User: The target is a DUF6193 family natural product biosynthesis protein from an unclassified Streptomyces, possibly just one domain of it.

Target sequence: MNVNEETRAAVVEAQWIDRRRTWADGLERLGPKVWRLGTIAVLEAAHAHPLLRQLYPYTSHCHVHFSSTTRFPYEVAVPFVIPLPDGRFRVVRRDPFGEVGEVATAGEAVDLVAAHAPPSLRLATTGLPMDA

Starting nanobody, numbered sequentially: QVQLQESGGGLVQAGGSLRLSCAASERLDDIDDIGWFRQAPGREREFLAQIEMELGDTYYAESVKDRTTISRDNAKNTVYLEMNNLNADDTGIYFCAAIAFKKSPYYGEYGYWGQGTQVTVSS

The two are predicted to dock like this:
């Protein structure tokens, strides 16, 4: 393990903590809505996932994305998750663009995201492909 | 379709500040994110700052984060960029842009752009 990998891993973990704290604080300040609770659930489930926690999470509105880079411009090679007003979750792939599916729980959504990770997915924690 | 109009550009002395406005044709609640970018002649477009509309959370480019503030006024459908301690390297055309997932075929990308406003920093 070289110094750059240790630094990247710390930056990625700090981002997970920051995203979860930010959304928890936002929920308390603005009140609960189904999609706010959904975003929080996705962040919790994805942070617990051994593959996805090695990616850099960012949120756009209430959508949760997972980047291979740790700052803009982001590189998103796995699907992103949209918490829906009815409590379900839509999983959408960017390239090729398309809906992967809609599922009932954040855990199922996170599993579906991970199932669509390309073999050459670059991890944010290392900057290297996961199959390297 | 989301239409954006920047204003507040012009000539600024070095060491001064800029305050730009980005007026949106849609309610900010119907927009996912608004970001500010700039472009100097002959250079690639540079990200400066972004505000997401669900929580009002902000993101800044590392190079400008210590002197830049992005904010919003939902009643005016307007997002602002304030940048202090300007220098000649801050000269360029400043653009605001929006991500609006429900209104764009460009999922998760900035698909709506203003025409830009020129900022010129004199020494």
């Amino acid at each position: 393990m070289n110094v750059n990998e240790e630094t990247r891993a710390a930056v990625v973990e700090a981002q997970w903590i920051d995203r979860r704290r930010t959304w928890a604080d936002g929920l308390e300040r603005l009140g609960p809505k189904v999609w706010r609770l959904g975003t929080i659930a996705v962040l919790e489930a994805a942070h617990a996932h051994p593959l996805l926690r090695q990616l850099y999470p960012y949120t756009s509105h209430c959508h949760v994305h997972f980047s291979s880079t740790t700052r803009f411009p982001y590189e998103v090679a796995v699907p992103f998750v949209i918490p829906l007003p009815d409590g379900r979750f839509r999983v959408v792939r960017r390239d090729p663009f398309g809906e992967v599916g809609e599922v009932a729980t954040a855990g199922e959504a996170v599993d579906l995201v991970a199932a669509h990770a390309p073999p050459s997915l670059r991890l944010a924690t290392t900057g290297l492909p996961m199959d390297a | 379709q989301v239409q954006l109009q920047e204003s507040g550009g012009g000539l600024v002395q070095a060491g001064g500040s800029l305050r730009l406005s980005c007026a949106a044709s849609e309610r900010l609640d119907d927009i996912d994110d608004i970001g500010w970018f700039r472009q100097a002649p002959g250079r690639e477009r540079e990200f400066l700052a972004q505000i997401e509309m669900e929580l009002g959370d902000t993101y800044y480019a590392e190079s400008v984060k210590d002197r830049t503030t992005i904010s919003r006024d939902n009643a005016k459908n307007t997002v602002y960029l304030e940048m202090n301690n300007l220098n000649a390297d801050d000269t360029g055309i400043y653009f605001c842009a929006a991500i609006a997932f429900k209104k764009s075929p460009y999922y998760g990308e900035y698909g709506y752009w203003g025409q830009g406003t020129q900022v010129t920093v004199s020494s």

Advisor: Every structure and outcome here comes from prediction, with no binding measured.

User: Is E54D/L55F/D57I predicted to be better than, worse than or tied with the starting template?

Advisor: Far worse. In the binder's CDR2, E54 forms a salt bridge with target R36 and hydrogen-bonds to target W35 and H61. Binder L55 rests against target T22, W23 and G26, while binder D57 pairs with target R19. The candidate has no reliable placement. Shorter reach at 54, extra bulk at 55 or lost charge at 57 could each contribute.

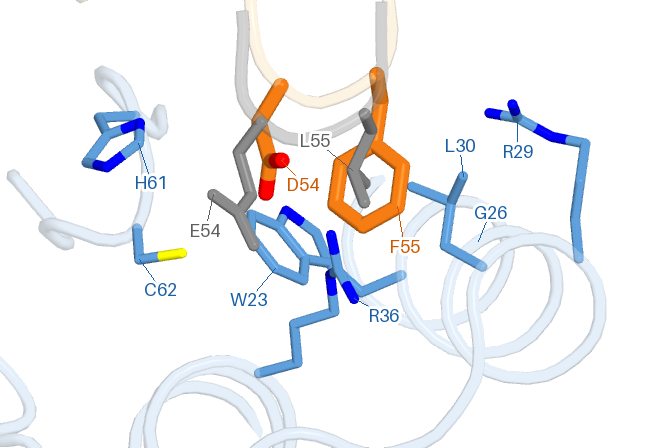
Binder L55F and E54D near target W23, R36 and H61, with old side chains gray, new ones orange and target residues blue. Dashes in these pictures mark polar contacts in a single prediction; the text counts only contacts that most of the models share.

User: Does A100N/S104G/G108E bring stronger predicted binding than the template?

Advisor: No, predicted binding weakens. In CDR3, binder A100 and S104 have no lasting target contact, and G108 only grazes target Y58, H65 and R94. Glutamate might crowd that spot, but the candidate's position is too uncertain to tell.

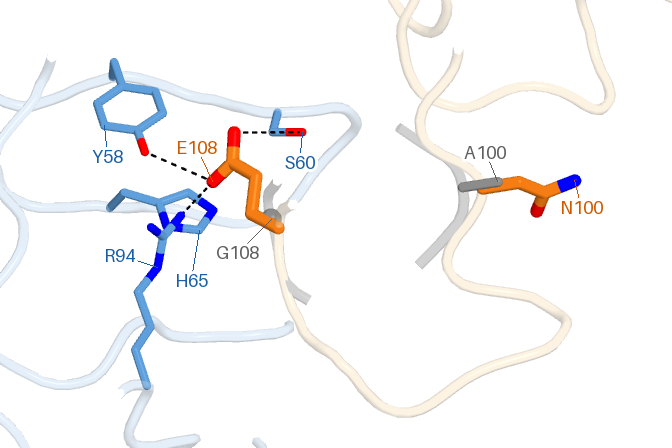
Binder G108E and A100N with target Y58, S60, H65 and R94.

User: Is the D33N/D57Y/G108Q candidate expected to bind more tightly than the template?

Advisor: No, much less tightly in the model. Binder D33, in CDR1, hydrogen-bonds to target S60. Asparagine could still do that, whereas tyrosine at 57 cannot form the salt bridge with target R19. Glutamine also adds bulk at binder 108. No dependable arrangement emerges, so the cause stays open.

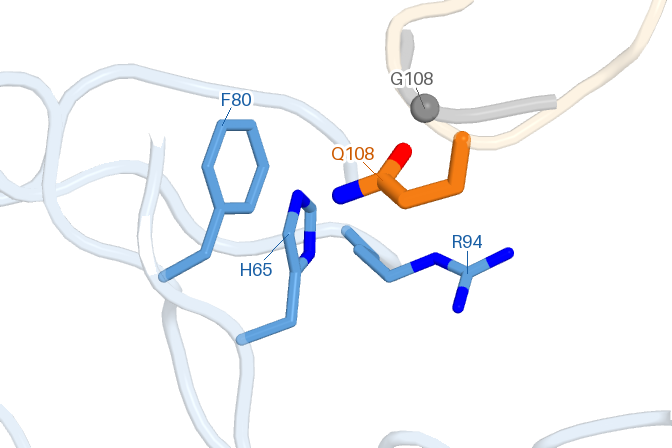
Binder G108Q with target H65, F80 and R94.

User: Does D57G/K103Y/E109T strengthen or weaken the modelled complex?

Advisor: It weakens it. Binder K103 has no persistent contact and E109 just brushes target R94, so the clearest sacrifice is D57's pairing with target R19. That explanation is an inference, since the candidate cannot be placed with confidence.

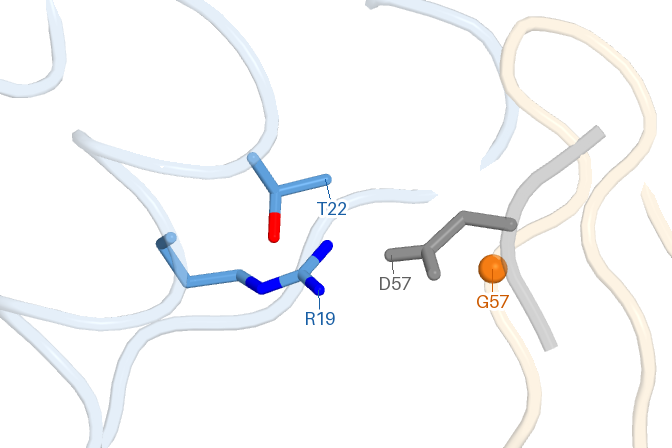
Binder D57G with target R19 and T22.

User: How does the prediction rate S104G/Y106S/G108D: better, worse or tied?

Advisor: Worse. Binder S104 and Y106 make no consistent contact, and the new aspartate replaces a glycine at the edge of target Y58, H65 and R94. The binding geometry becomes uncertain, and the old contacts do not explain why.

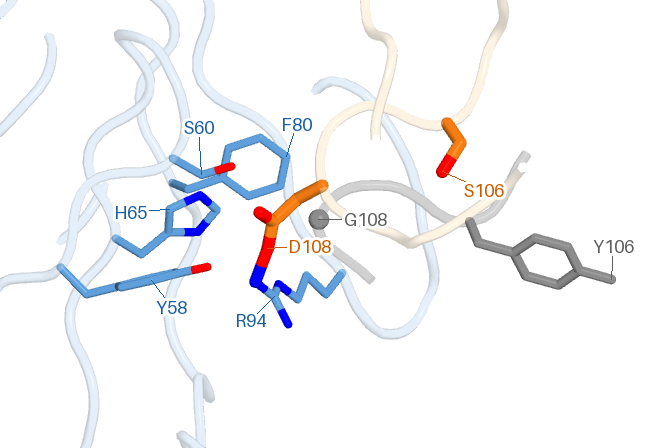
Binder G108D and Y106S with target Y58, S60, H65, F80 and R94.

User: Should we expect stronger binding from E52H/D57Y/Y107V?

Advisor: No, predicted binding weakens greatly, with no trustworthy placement. Binder E52 only skims target H61, but Y107 lies against target F80 and F97, and valine offers those rings less surface. Tyrosine at binder 57 again removes the charge facing target R19. Their separate effects are unknown.

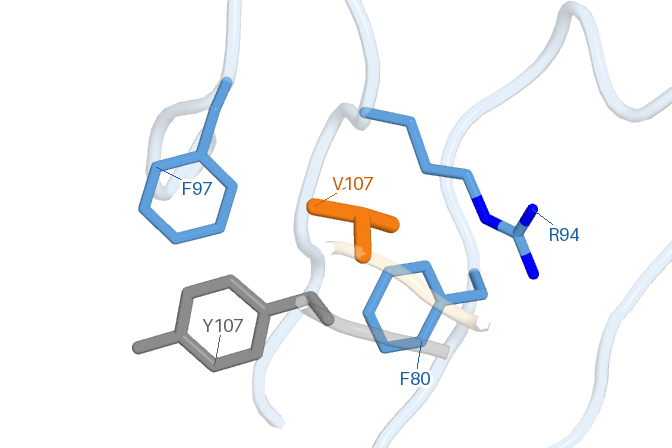
Binder Y107V, overlaid on the template's pose, with target F80, R94 and F97.

User: Does the L55G/I99L candidate hold the target more tightly in the model?

Advisor: No, its predicted hold is far looser, and its position is unresolved. Binder I99, in CDR3, hardly reaches target S60, and leucine is a conservative replacement. The likelier cost is at binder 55, where glycine leaves no side chain to cover target T22, W23 and G26.

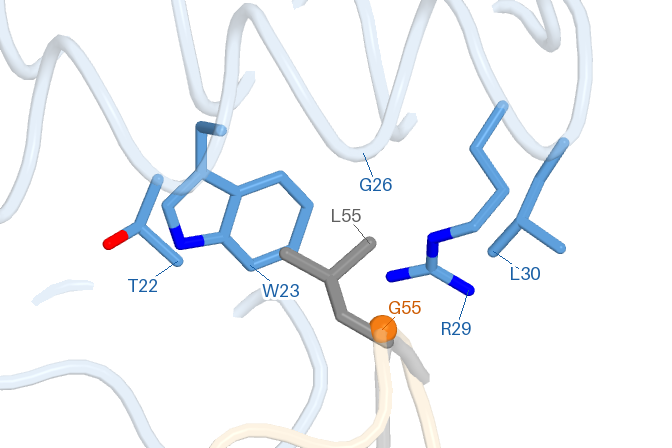
Binder L55G, overlaid on the template's pose, with target T22, W23, G26, R29 and L30.

User: Is P105R/Y107Q/G108H predicted to strengthen or weaken the complex?

Advisor: It strengthens it. Where binder G108 made only glancing contact, H108 hydrogen-bonds to target S60 and H65 and nestles against target H63 and H65. A ring that can donate and accept hydrogen bonds plausibly suits this polar strand surface. Binder Q107 keeps contact with target F97 but gives up F80, and binder R105, like the proline, finds no regular partner. H108 is the likeliest contributor, though it is not isolated. This candidate becomes the template.

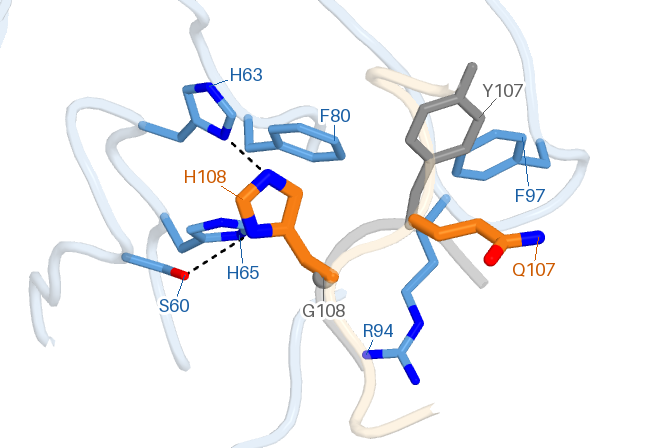
Binder G108H and Y107Q with target S60, H63, H65, F80, R94 and F97.

User: Better, worse or tied: where does the prediction put K102R/Y106S?

Advisor: Better. Binder K102 has no stable contact, but R102 lies against target H61 and hydrogen-bonds to it. Arginine's flat, donor-rich tip may suit that ring better than lysine's amine. Binder Y106, which touches target F97 in this template, loses that contact as serine. The pair is a net predicted gain, and both substitutions join the template.

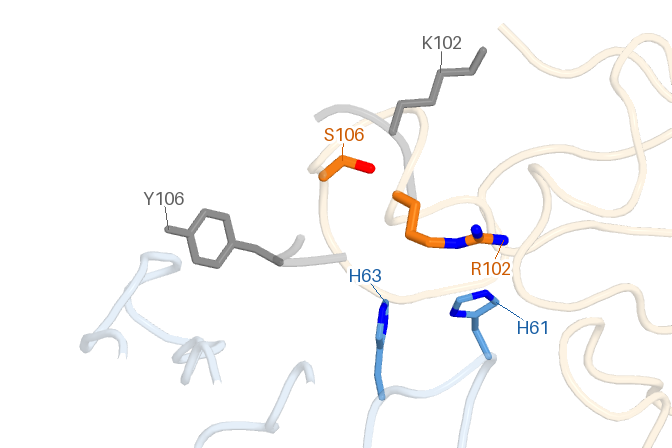
Binder Y106S and K102R, the old binder overlaid on the new pose, with target H61 and H63.

User: Does A100N/S104G/E109D lead to stronger computed binding?

Advisor: Yes, stronger binding is predicted. Binder E109 has no settled contact in this template, yet the shorter D109 forms a salt bridge with target R94 and hydrogen-bonds to target Y58, suggesting that reach matters as well as charge. Binder N100 stays out of contact and G104 grazes target F97.

Nearby, binder F101 trades target H63 for H65 and R94, and binder R105 gains a hydrogen bond to the backbone of target F97. Binder D57 loses touch with target T22. A100N/S104G fared worse earlier alongside G108E, so its effect may depend on its neighbours. All three substitutions enter the template.

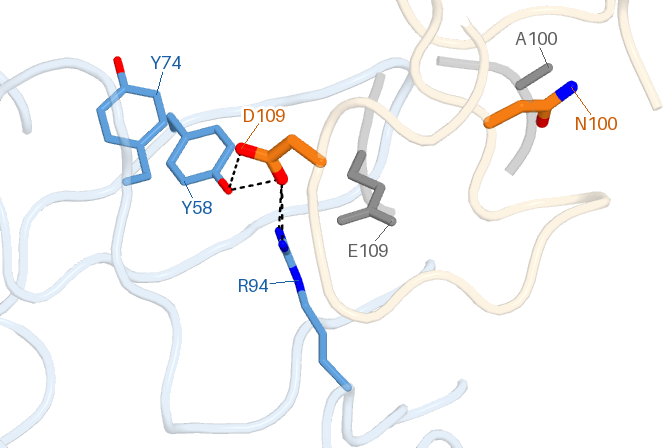
Binder E109D and A100N with target Y58, Y74 and R94.

User: Is R102S/R105S/D109T modelled to bind more tightly than that template?

Advisor: No, far less tightly. Serine at binder 102 loses target H61 and H63, and serine at 105 loses target F97, probably because both are too short. Neutral T109 gives up target Y58 and the salt bridge, merely brushing R94. Binder E52 also loses the contacts with target S60 and H61 that it has in this template. Binder H108 picks up contacts with target H65 and R94, apparently too little to compensate.

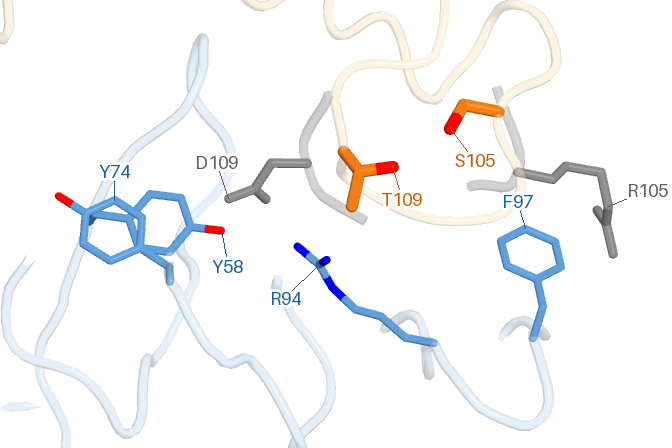
Binder D109T and R105S with target Y58, Y74, R94 and F97.

User: Would L55I/R105G make the predicted complex stronger or weaker?

Advisor: Much weaker. Binder I55 keeps target T22 and W23 and the backbone hydrogen bond with target R29, while exchanging target G26 for L30. Binder G105 loses target F97 entirely. The nanobody shifts, and its E52 leaves target S60 and H61. Either isoleucine's different branching or the missing arginine could be responsible.

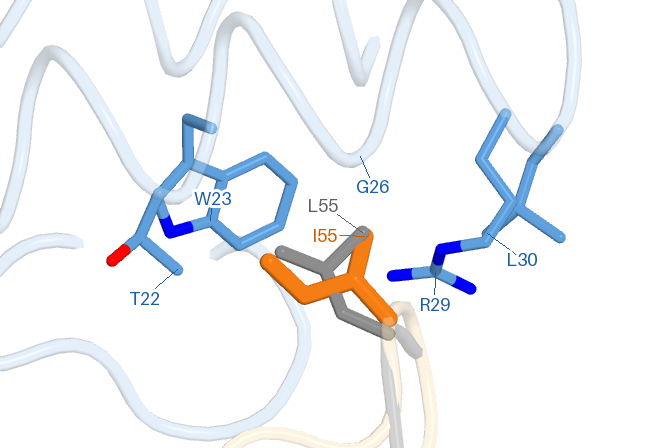
Binder L55I with target T22, W23, G26, R29 and L30.

User: Does D32M/L55K/S106E come out better, worse or tied in the prediction?

Advisor: Far worse, with no credible placement. Binder D32, in CDR1, sits against target H61, and S106 only skims target F97. Lysine at binder 55 would bring a charge to the helix surface around target W23 that leucine covers. That is a plausible penalty, although the other substitutions may share in it.

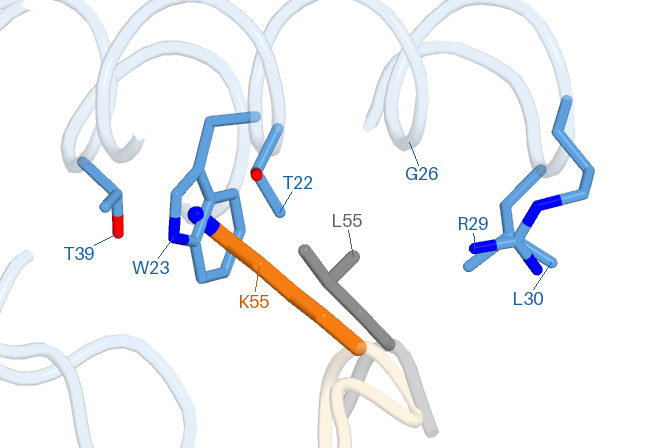
Binder L55K, overlaid on the template's pose, with target T22, W23, G26, R29, L30 and T39.

User: Is binding expected to strengthen with L55E/Y59F/R102S?

Advisor: No, predicted binding falls sharply, and the arrangement is uncertain. Glutamate replaces the binder's hydrophobic contact at 55, and serine probably cannot reach target H61 and H63 as R102 does. Binder Y59, in CDR2, now only fringes target R71, F72 and Y74, so its hydroxyl seems the smaller loss.

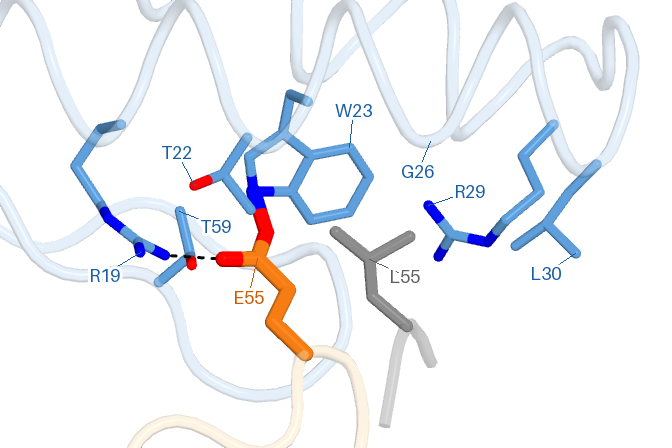
Binder L55E with target R19, T22, W23, G26, R29, L30 and T59.

User: Does the model have D33L/D57Y binding more tightly than the template?

Advisor: No, far less tightly, and it cannot position the candidate reliably. Leucine cannot reproduce binder D33's side-chain hydrogen bonding to target S60, and tyrosine lacks D57's charge for target R19. Every candidate replacing D57 fares worse, though each also carries other substitutions.

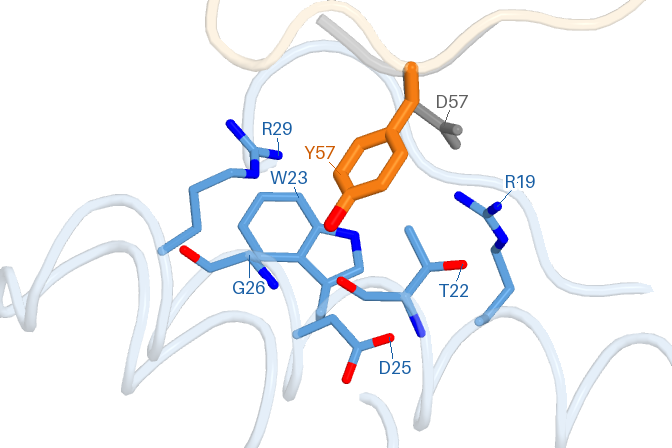
Binder D57Y, overlaid on the template's pose, with target R19, T22, W23, D25, G26 and R29.

User: Which design is best overall, and what does this target want?

Advisor: The best carries A100N/K102R/S104G/P105R/Y106S/Y107Q/G108H/E109D, all in CDR3. It is predicted to bind far better than the start, with a confidently modelled interface.

Final sequence: QVQLQESGGGLVQAGGSLRLSCAASERLDDIDDIGWFRQAPGREREFLAQIEMELGDTYYAESVKDRTTISRDNAKNTVYLEMNNLNADDTGIYFCAAINFRKGRSQHDYGYWGQGTQVTVSS

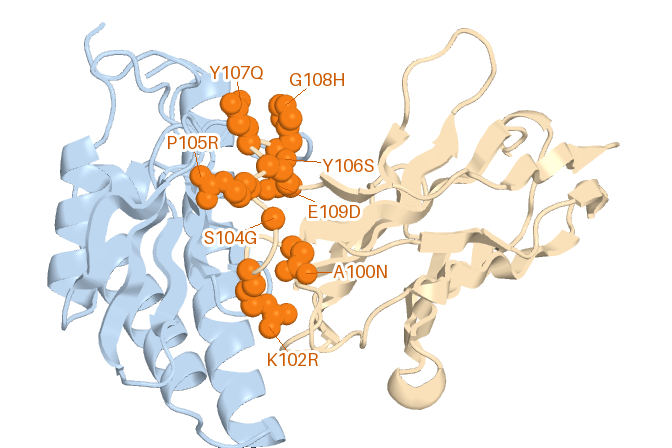
The final complex, target pale blue and binder pale orange, with side chains that differ from the start as orange spheres.

The predictions favor keeping the binder's CDR2 anchors: acidic E54 and D57 facing target R36 and R19, with L55 against the helix around target W23. They also favor binder D32, D33 and E52 around target S60 and H61. Aromatic binder residues F37, F47 and Y110 meet target F72, though none is varied here.

In CDR3, they favor long arginines at 102 and 105 to reach target H61 and F97, and a short acid at 109 for target Y58 and R94. Binder F101 supplies a ring against target H65, F80, R94 and F97, and polar Q107 hydrogen-bonds with target R94 and D95. Binder H108 arrives with a predicted gain but is not a firm contact in the final model.

The predictions disfavor removing the acids at binder 33 and 57, replacing L55, even with isoleucine, and shortening the two arginines. Because every candidate combines substitutions, each single-position preference remains an inference.